# Mutating a nanobody against a PepSY domain-containing protein

The target is a PepSY domain-containing protein from Planctomycetota.

Target sequence: MRAMMTALLLSLSALALTGCGGKKEQKTTMELKDVPPEIMKVAKEKLPGVTFDAAYKEPNGDYELRGKDKTGKIREIDIKPDGTVGEIE

Starting nanobody, numbered sequentially: QVQLVESGGGLVQAGGSLRLSCGASGTISSLLSLGWYRQASGKQRELVASIISDDSINYADSVKGRFTISRDNAKNTVYLQMNSLKPEDTAVYYCKAKYEGPLYLIDYWGQGTQVTVSS

Co-folded model of the target and the binder:
């Protein structure tokens, strides 16, 4: 009796998976000063010569840092909270 | 709002070629970047190739010399020509578009197209 009522309340997990593929992921702006120093250190080591001017918090908890290189081209790097580099663009 | 639809995936033997297409429902000329990503079973999604707004192109090291990204702004379409395919290229391939707003970045993802390379 009691198990059937609790199972019905968990059906909401399927809503988090609507739009399998074809998704929109919005990243929230954050201040550069709020990026943990160890994350900023990794970013500078991986993209030397880039002047970072923007930071974002991804929905999965990762950081995205963006800036311009010496030629003015946009560069981006994704870094996990543990310092692991995800993507460089 | 941008919607992305991938096509051109399928089964191919090693050494073969495929051309992926990604059609966009909105204009792509104002986007920050367009790119292709792939996710093999049990692995994290990885960049394959991207074109950014200044037309510079980036490739993953594993595909350099074999894959070519291009776009046709008049058709709102980005392409990935994949040559000399290897079993290691087997993955779901996703198109991504990045839009920069005043307070946020938005990544738009397609639904993906399966590429399977048999040995």
């Amino acid at each position: 009796m009691r198990a059937m009522m609790t199972a019905l309340l968990l059906s909401l997990s399927a809503l988090a998976l609507t739009g399998c593929g074809g998704k929109k992921e919005q990243k929230t702006t954050m201040e550069l000063k709020d990026v943990p120093p160890e994350i900023m250190k990794v970013a500078k080591e991986k993209l030397p010569g880039v002047t970072f001017d923007a930071a974002y918090k991804e929905p999965n908890g990762d950081y995205e840092l963006r800036g311009k290189d010496k030629t003015g081209k946009i560069r981006e790097i994704d870094i996990k909270p543990d310092g692991t580099v995800g993507e460089i663009e | 709002q941008v919607q992305l639809v991938e096509s051109g995936g399928g089964l191919v033997q090693a050494g073969g070629s495929l051309r992926l297409s990604c059609g966009a429902s909105g204009t792509i000329s104002s986007l920050l970047s367009l790119g292709w990503y792939r996710q093999a079973s049990g692995k994290q999604r990885e960049l394959v190739a991207s074109i950014i707004s200044d037309d510079s192109i980036n490739y993953a090291d594993s595909v350099k010399g074999r894959f070519t990204i291009s776009r046709d702004n008049a058709k709102n379409t980005v392409y990935l020509q994949m040559n000399s395919l290897k079993p290691e290229d087997t993955a779901v391939y996703y198109c991504k578009a990045k839009y920069e707003g005043p307070l946020y970045l938005i990544d738009y993802w397609g639904q993906g197209t399966q590429v399977t390379v048999s040995s």

All structures and effects on binding described here come from computation, and none from experiment.

## 1. S50R+L105F

S50R+L105F is expected to weaken binding. It adds a positive charge to CDR2 and an aromatic ring to CDR3. Neither the starting nanobody nor the mutant is placed reliably on the target, so contacts cannot explain the loss. The starting sequence remains the working design.

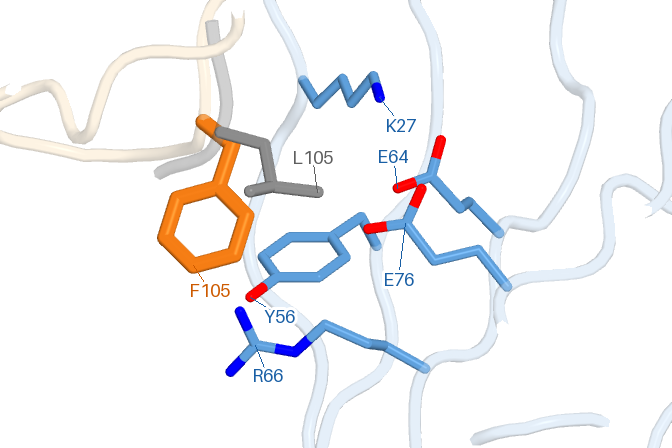
L105F beside target K27, Y56 and R66, with the old side chain gray, the new one orange and target residues blue. Throughout, dashed lines are the polar contacts of just the one model drawn; the discussion ignores those that don't recur across predictions.

## 2. N58R+K98H+L105S

For N58R+K98H+L105S, the predicted effect on binding is unfavorable. CDR2 gains a charge, while CDR3 gives up a lysine and a hydrophobic side chain. The binding mode is still uncertain, and the mutant is discarded.

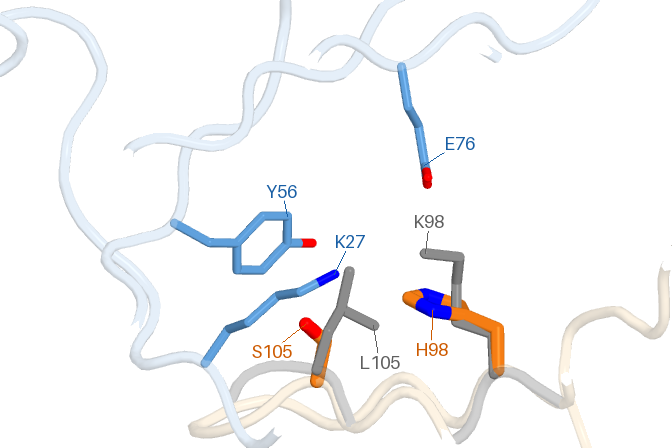
L105S and K98H near target K27, Y56 and E76, with the old binder superposed on the new pose.

## 3. I57T+L103E+D107N

The I57T+L103E+D107N mutant is dropped, being predicted to bind worse. Two aliphatic residues become polar and a CDR3 aspartate becomes neutral, again without a dependable structure to interpret.

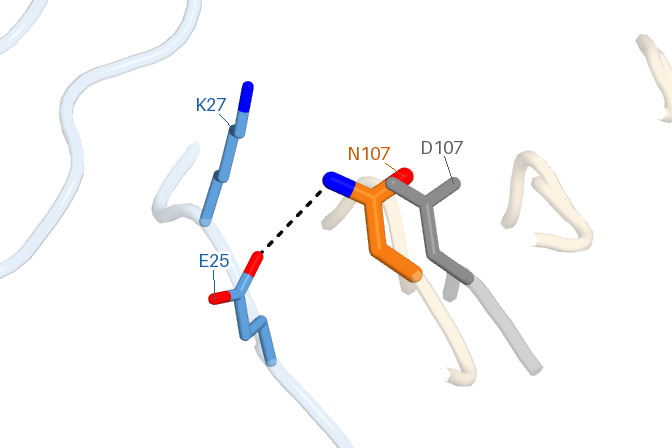
D107N beside target E25 and K27.

## 4. D54N+L103G

D54N+L103G is expected to improve binding and becomes the working design. A credible pose now emerges: N54 in CDR2 rests against target I74, and G103 in CDR3 hydrogen-bonds through its backbone to target T29. A neutral amide may suit the hydrophobic isoleucine better than a carboxylate, and glycine may ease the loop into place, but the two contributions cannot be separated.

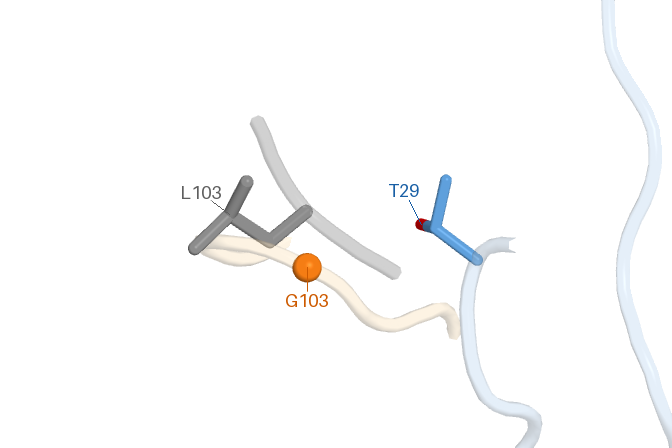
L103G beside target T29.

## 5. N54S+I106L

For N54S+I106L, the computed verdict is neutral, and the working design stands. The shorter serine loses steady contact with target I74, while leucine at 106 lies against target K24 and Q26 just as isoleucine does. Contacts gained and lost elsewhere may balance out.

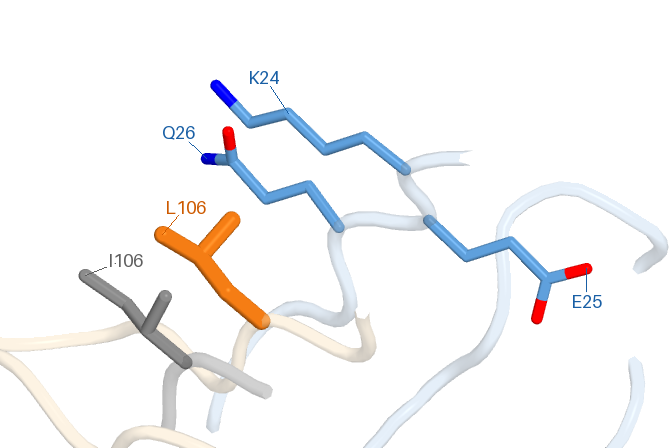
I106L beside target K24, E25 and Q26.

## 6. N54F+K98H

The N54F+K98H mutant is rejected, with far weaker predicted binding. In the working design, N54 touches target I74, and K98 in CDR3 forms salt bridges with target E64 and E76 despite the nearby positive charge of target K27. The mutant has no reliable pose. Histidine, shorter and mostly uncharged, probably cannot sustain those bridges, although the bulky phenylalanine may also contribute.

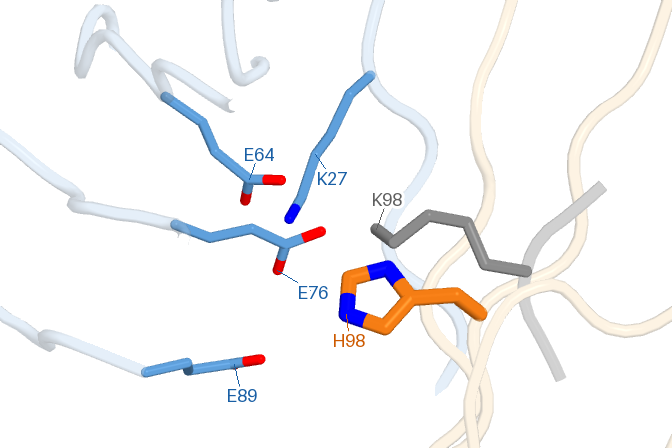
K98H among target K27, E64, E76 and E89.

## 7. S56E+N58Q+K98N

S56E+N58Q+K98N is expected to weaken binding and is not kept. Before mutation, binder S56 hydrogen-bonds to the backbone of target I74, and binder N58 to target K73 and the backbone of E89. Afterward the placement is uncertain. Losing the charge at 98 is a plausible cause, but so is lengthening two CDR2 side chains that already reach their partners.

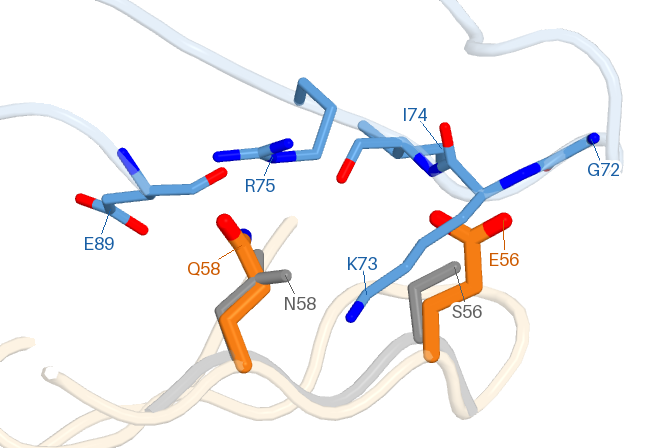
N58Q and S56E near target K73, I74 and E89, with the mutant superposed on the earlier pose.

## 8. N58E+K98N

For N58E+K98N, the prediction is strongly unfavorable, and the working design is unchanged. The pose again becomes doubtful. The mutations remove the lysine that pairs with target E64 and E76 and put an acid near target E89, so both probably worsen the charge match with this acidic surface.

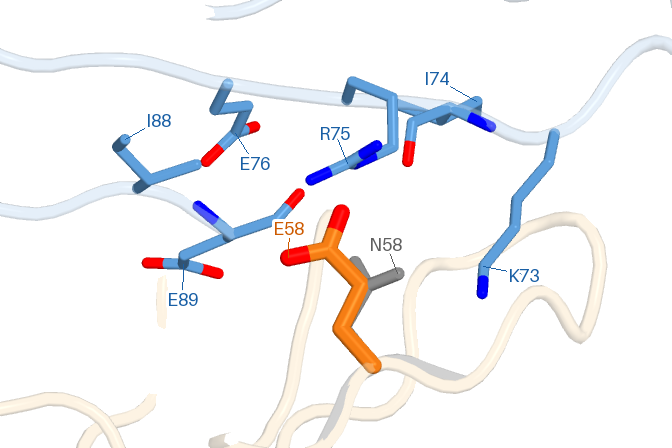
N58E near target K73, E76 and E89, with the mutant superposed on the earlier pose.

## 9. I52Y+L105Q

The I52Y+L105Q mutant is kept, being predicted to bind better. In CDR2, I52 touches only target I74. Tyrosine preserves that contact, lies against target E76 as well, and hydrogen-bonds to E76 and E89. A ring tipped with a hydroxyl suits such a mixed hydrophobic and acidic patch.

Q105 repeats the contacts of leucine, pairing with the backbone of target K27 and resting on target K27 and Y56. The contacts thus point toward the tyrosine, although it is not tested alone.

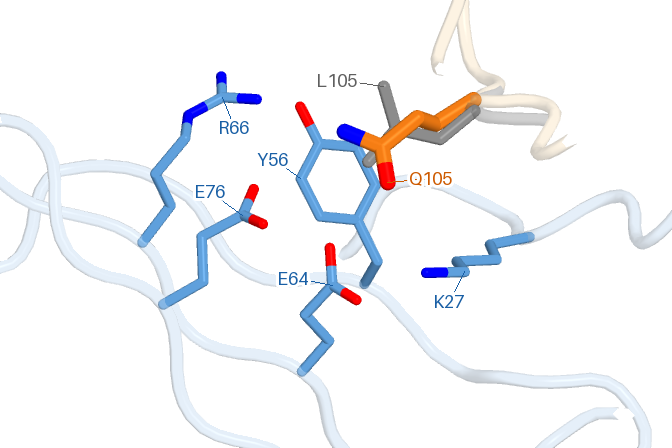
L105Q beside target K27, Y56 and R66.

## 10. I57T+G103E+Q105L

I57T+G103E+Q105L is expected to improve binding, and all three mutations carry forward. Residue 57 grazes target K73 either way, E103 retains the backbone bonds to target T29, and L105 meets the same partners as glutamine. Binder N58 even loses its hydrogen bond to target K73. Leucine may better match the ring of target Y56, but the contacts do not explain the gain.

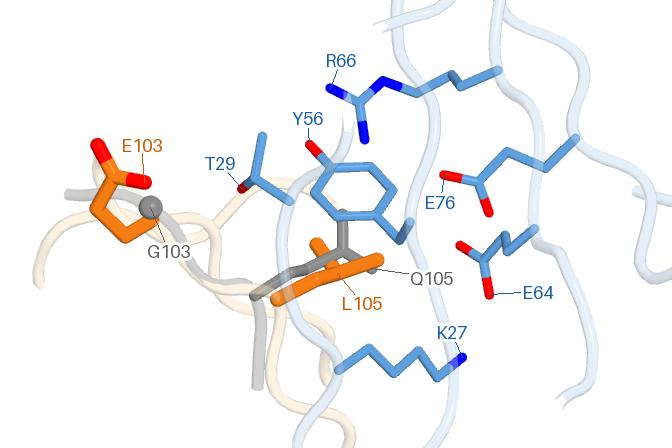
Q105L and G103E near target K27, T29 and Y56.

## 11. S53N+N54D

For S53N+N54D, the computed effect is unfavorable, so the pair is set aside. Neither residue at 53 engages the target steadily. Whereas N54 sits against target I74, aspartate only brushes G72 and I74, and binder S56 loses its bond to the I74 backbone. A carboxylate, which is costly to strip of water, may fit poorly here.

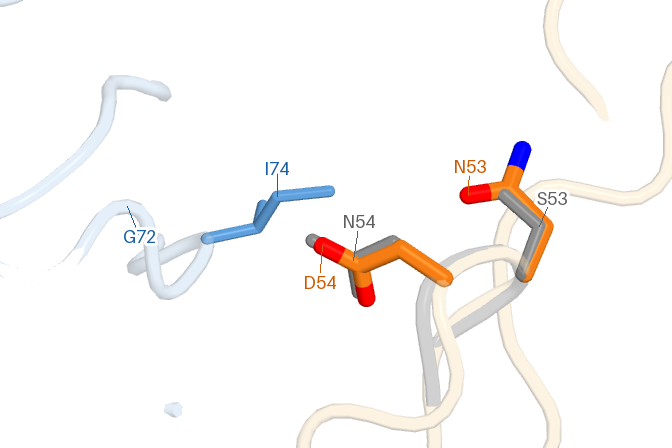
N54D and S53N near target G72 and I74, with the old binder superposed on the new pose.

## 12. S53N+E103G

The S53N+E103G mutant becomes the working design, with stronger predicted binding. N53 makes glancing contact with target I74, and neighboring N54 gains a hydrogen bond to the backbone of target G72. G103 holds target T29 as glutamate does. Both glycine and glutamate at 103 have now appeared in improved mutants, consistent with a position that binds through its main chain.

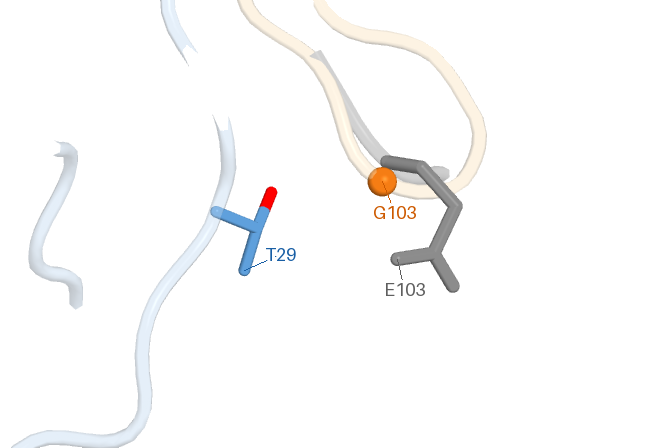
E103G beside target T29.

## 13. N53M+S56I+L105D

N53M+S56I+L105D is expected to weaken binding greatly and is discarded. No trustworthy pose remains. N53 has little contact to lose, but isoleucine at 56 lacks the hydroxyl that bonds to the backbone of target I74, and aspartate at 105 brings a charge where leucine lies on target K27 and Y56. Either could drive the loss.

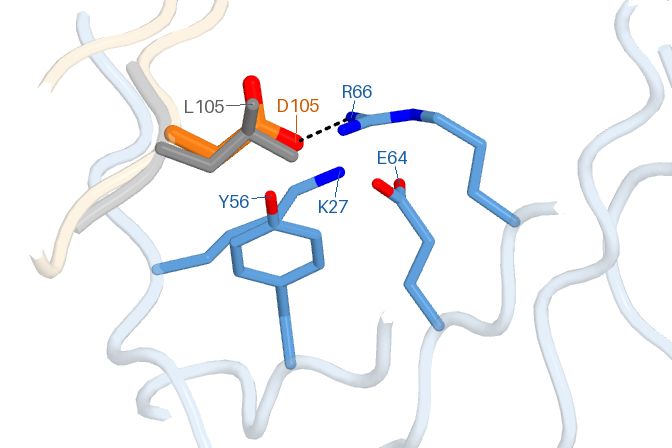
L105D beside target K27, Y56, E64 and R66.

## 14. Y52R+I106L

For Y52R+I106L, the predicted verdict is strongly unfavorable, and neither mutation is kept. Arginine still touches target I74 and forms a salt bridge with E76, but the hydrogen bond to E89 disappears. The pose shifts, costing binder L32, S50 and N54 contacts with target R66, E89 and G72, respectively. L106 retains its partners and was tolerated in mutant 5, making arginine the likelier cause.

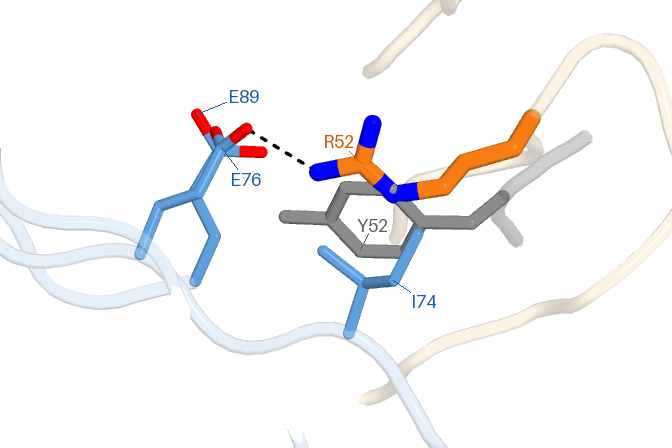
Y52R beside target I74, E76 and E89.

## 15. N58Y+L105Y

The N58Y+L105Y mutant brings no predicted gain or loss, so the working design stands. Y58 trades target K73 and I74 for I88 while staying against E89. Y105 keeps the contacts of leucine and also reaches target T29. Binder K98 gains a salt bridge to target E89, while binder R45 loses one to target E87, suggesting an even exchange.

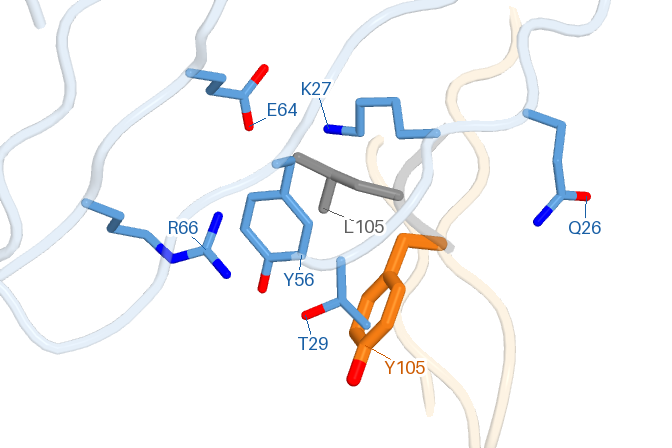
L105Y beside target K27, T29 and Y56.

## 16. Y52K+K98R

Y52K+K98R is expected to weaken binding greatly and is rejected. K52 forms salt bridges with target E76 and E89, and R98 keeps those with E64 and E76, yet both positions lose their packing against E76. Binder L32 and E100 also lose contacts with target R66 and Y56, respectively. As in mutant 14, complementary charge appears unable to replace a close fit.

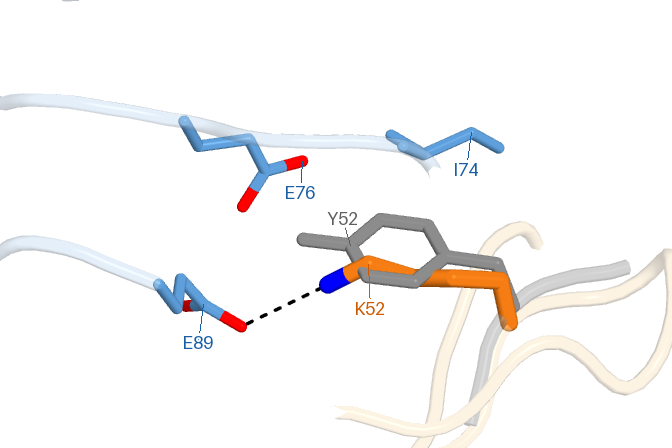
Y52K beside target I74, E76 and E89.

## 17. S56R+G103I

For S56R+G103I, the computed effect is strongly unfavorable, and the mutant is dropped. Arginine reaches target T71 and G72, abandoning the hold of serine on K73 and the I74 backbone. Binder N54 also loses its contacts with target G72 and I74. Since I103 preserves the bonds to target T29, the disturbance in CDR2 is the more probable explanation.

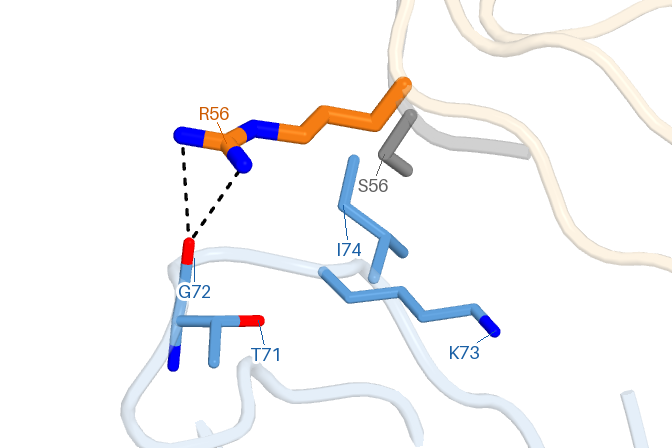
S56R beside target T71, G72, K73 and I74.

## 18. L32V+Y104F

The L32V+Y104F mutant is predicted to bind about as well as the working design and is not adopted. Valine in CDR1 still meets target R66. F104 retains the backbone hydrogen bond to target T29, which needs no tyrosine hydroxyl, and adds contact with target Q26 without evident benefit.

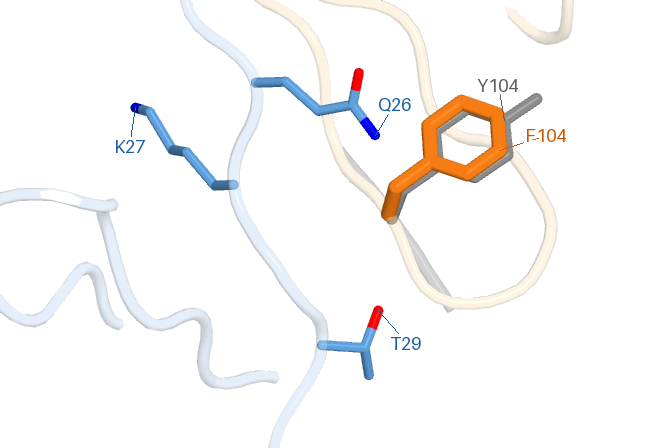
Y104F beside target Q26, K27 and T29.

## The final design and what the target favors

The best design is mutant 12, which carries I52Y+S53N+D54N+I57T+L103G relative to the start. It is predicted to bind far better than the starting nanobody, with an interface modelled at moderate confidence.

Final sequence: QVQLVESGGGLVQAGGSLRLSCGASGTISSLLSLGWYRQASGKQRELVASIYNNDSTNYADSVKGRFTISRDNAKNTVYLQMNSLKPEDTAVYYCKAKYEGPGYLIDYWGQGTQVTVSS

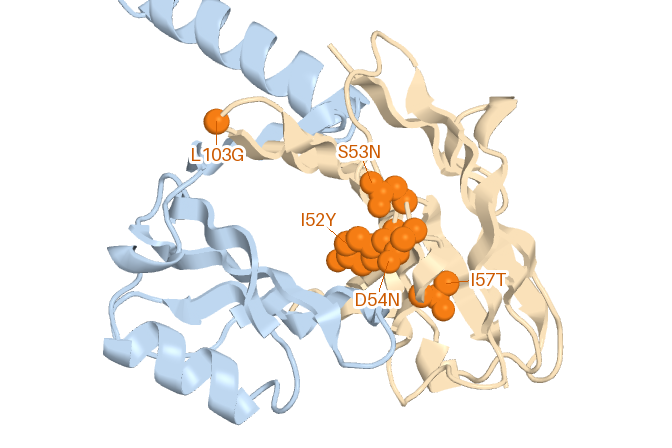
The final complex, with the target pale blue, the binder pale orange and side chains that differ from the start as orange spheres.

The predictions favor a binder that pairs its backbone with the target strand from G22 to T29, here through G103, L105, D107 and framework W109. Side chains along this stretch have some freedom: glycine or glutamate serves at 103, and leucine, glutamine or tyrosine at 105.

Side-chain identity appears to matter more opposite target E64, E76, E87 and E89. The favored design meets these acids with lysine at 98, supported by K96 and R45, and with tyrosine at 52 to combine packing and hydrogen bonding. Along target G72 to I74, it uses small, neutral polar residues, notably asparagine at 54 and serine at 56.

The predictions argue against replacing K98, putting a basic residue at 52, enlarging residue 56, or placing an acid at 54, 58 or 105. Each of these cautions is an inference from mutants carrying more than one change.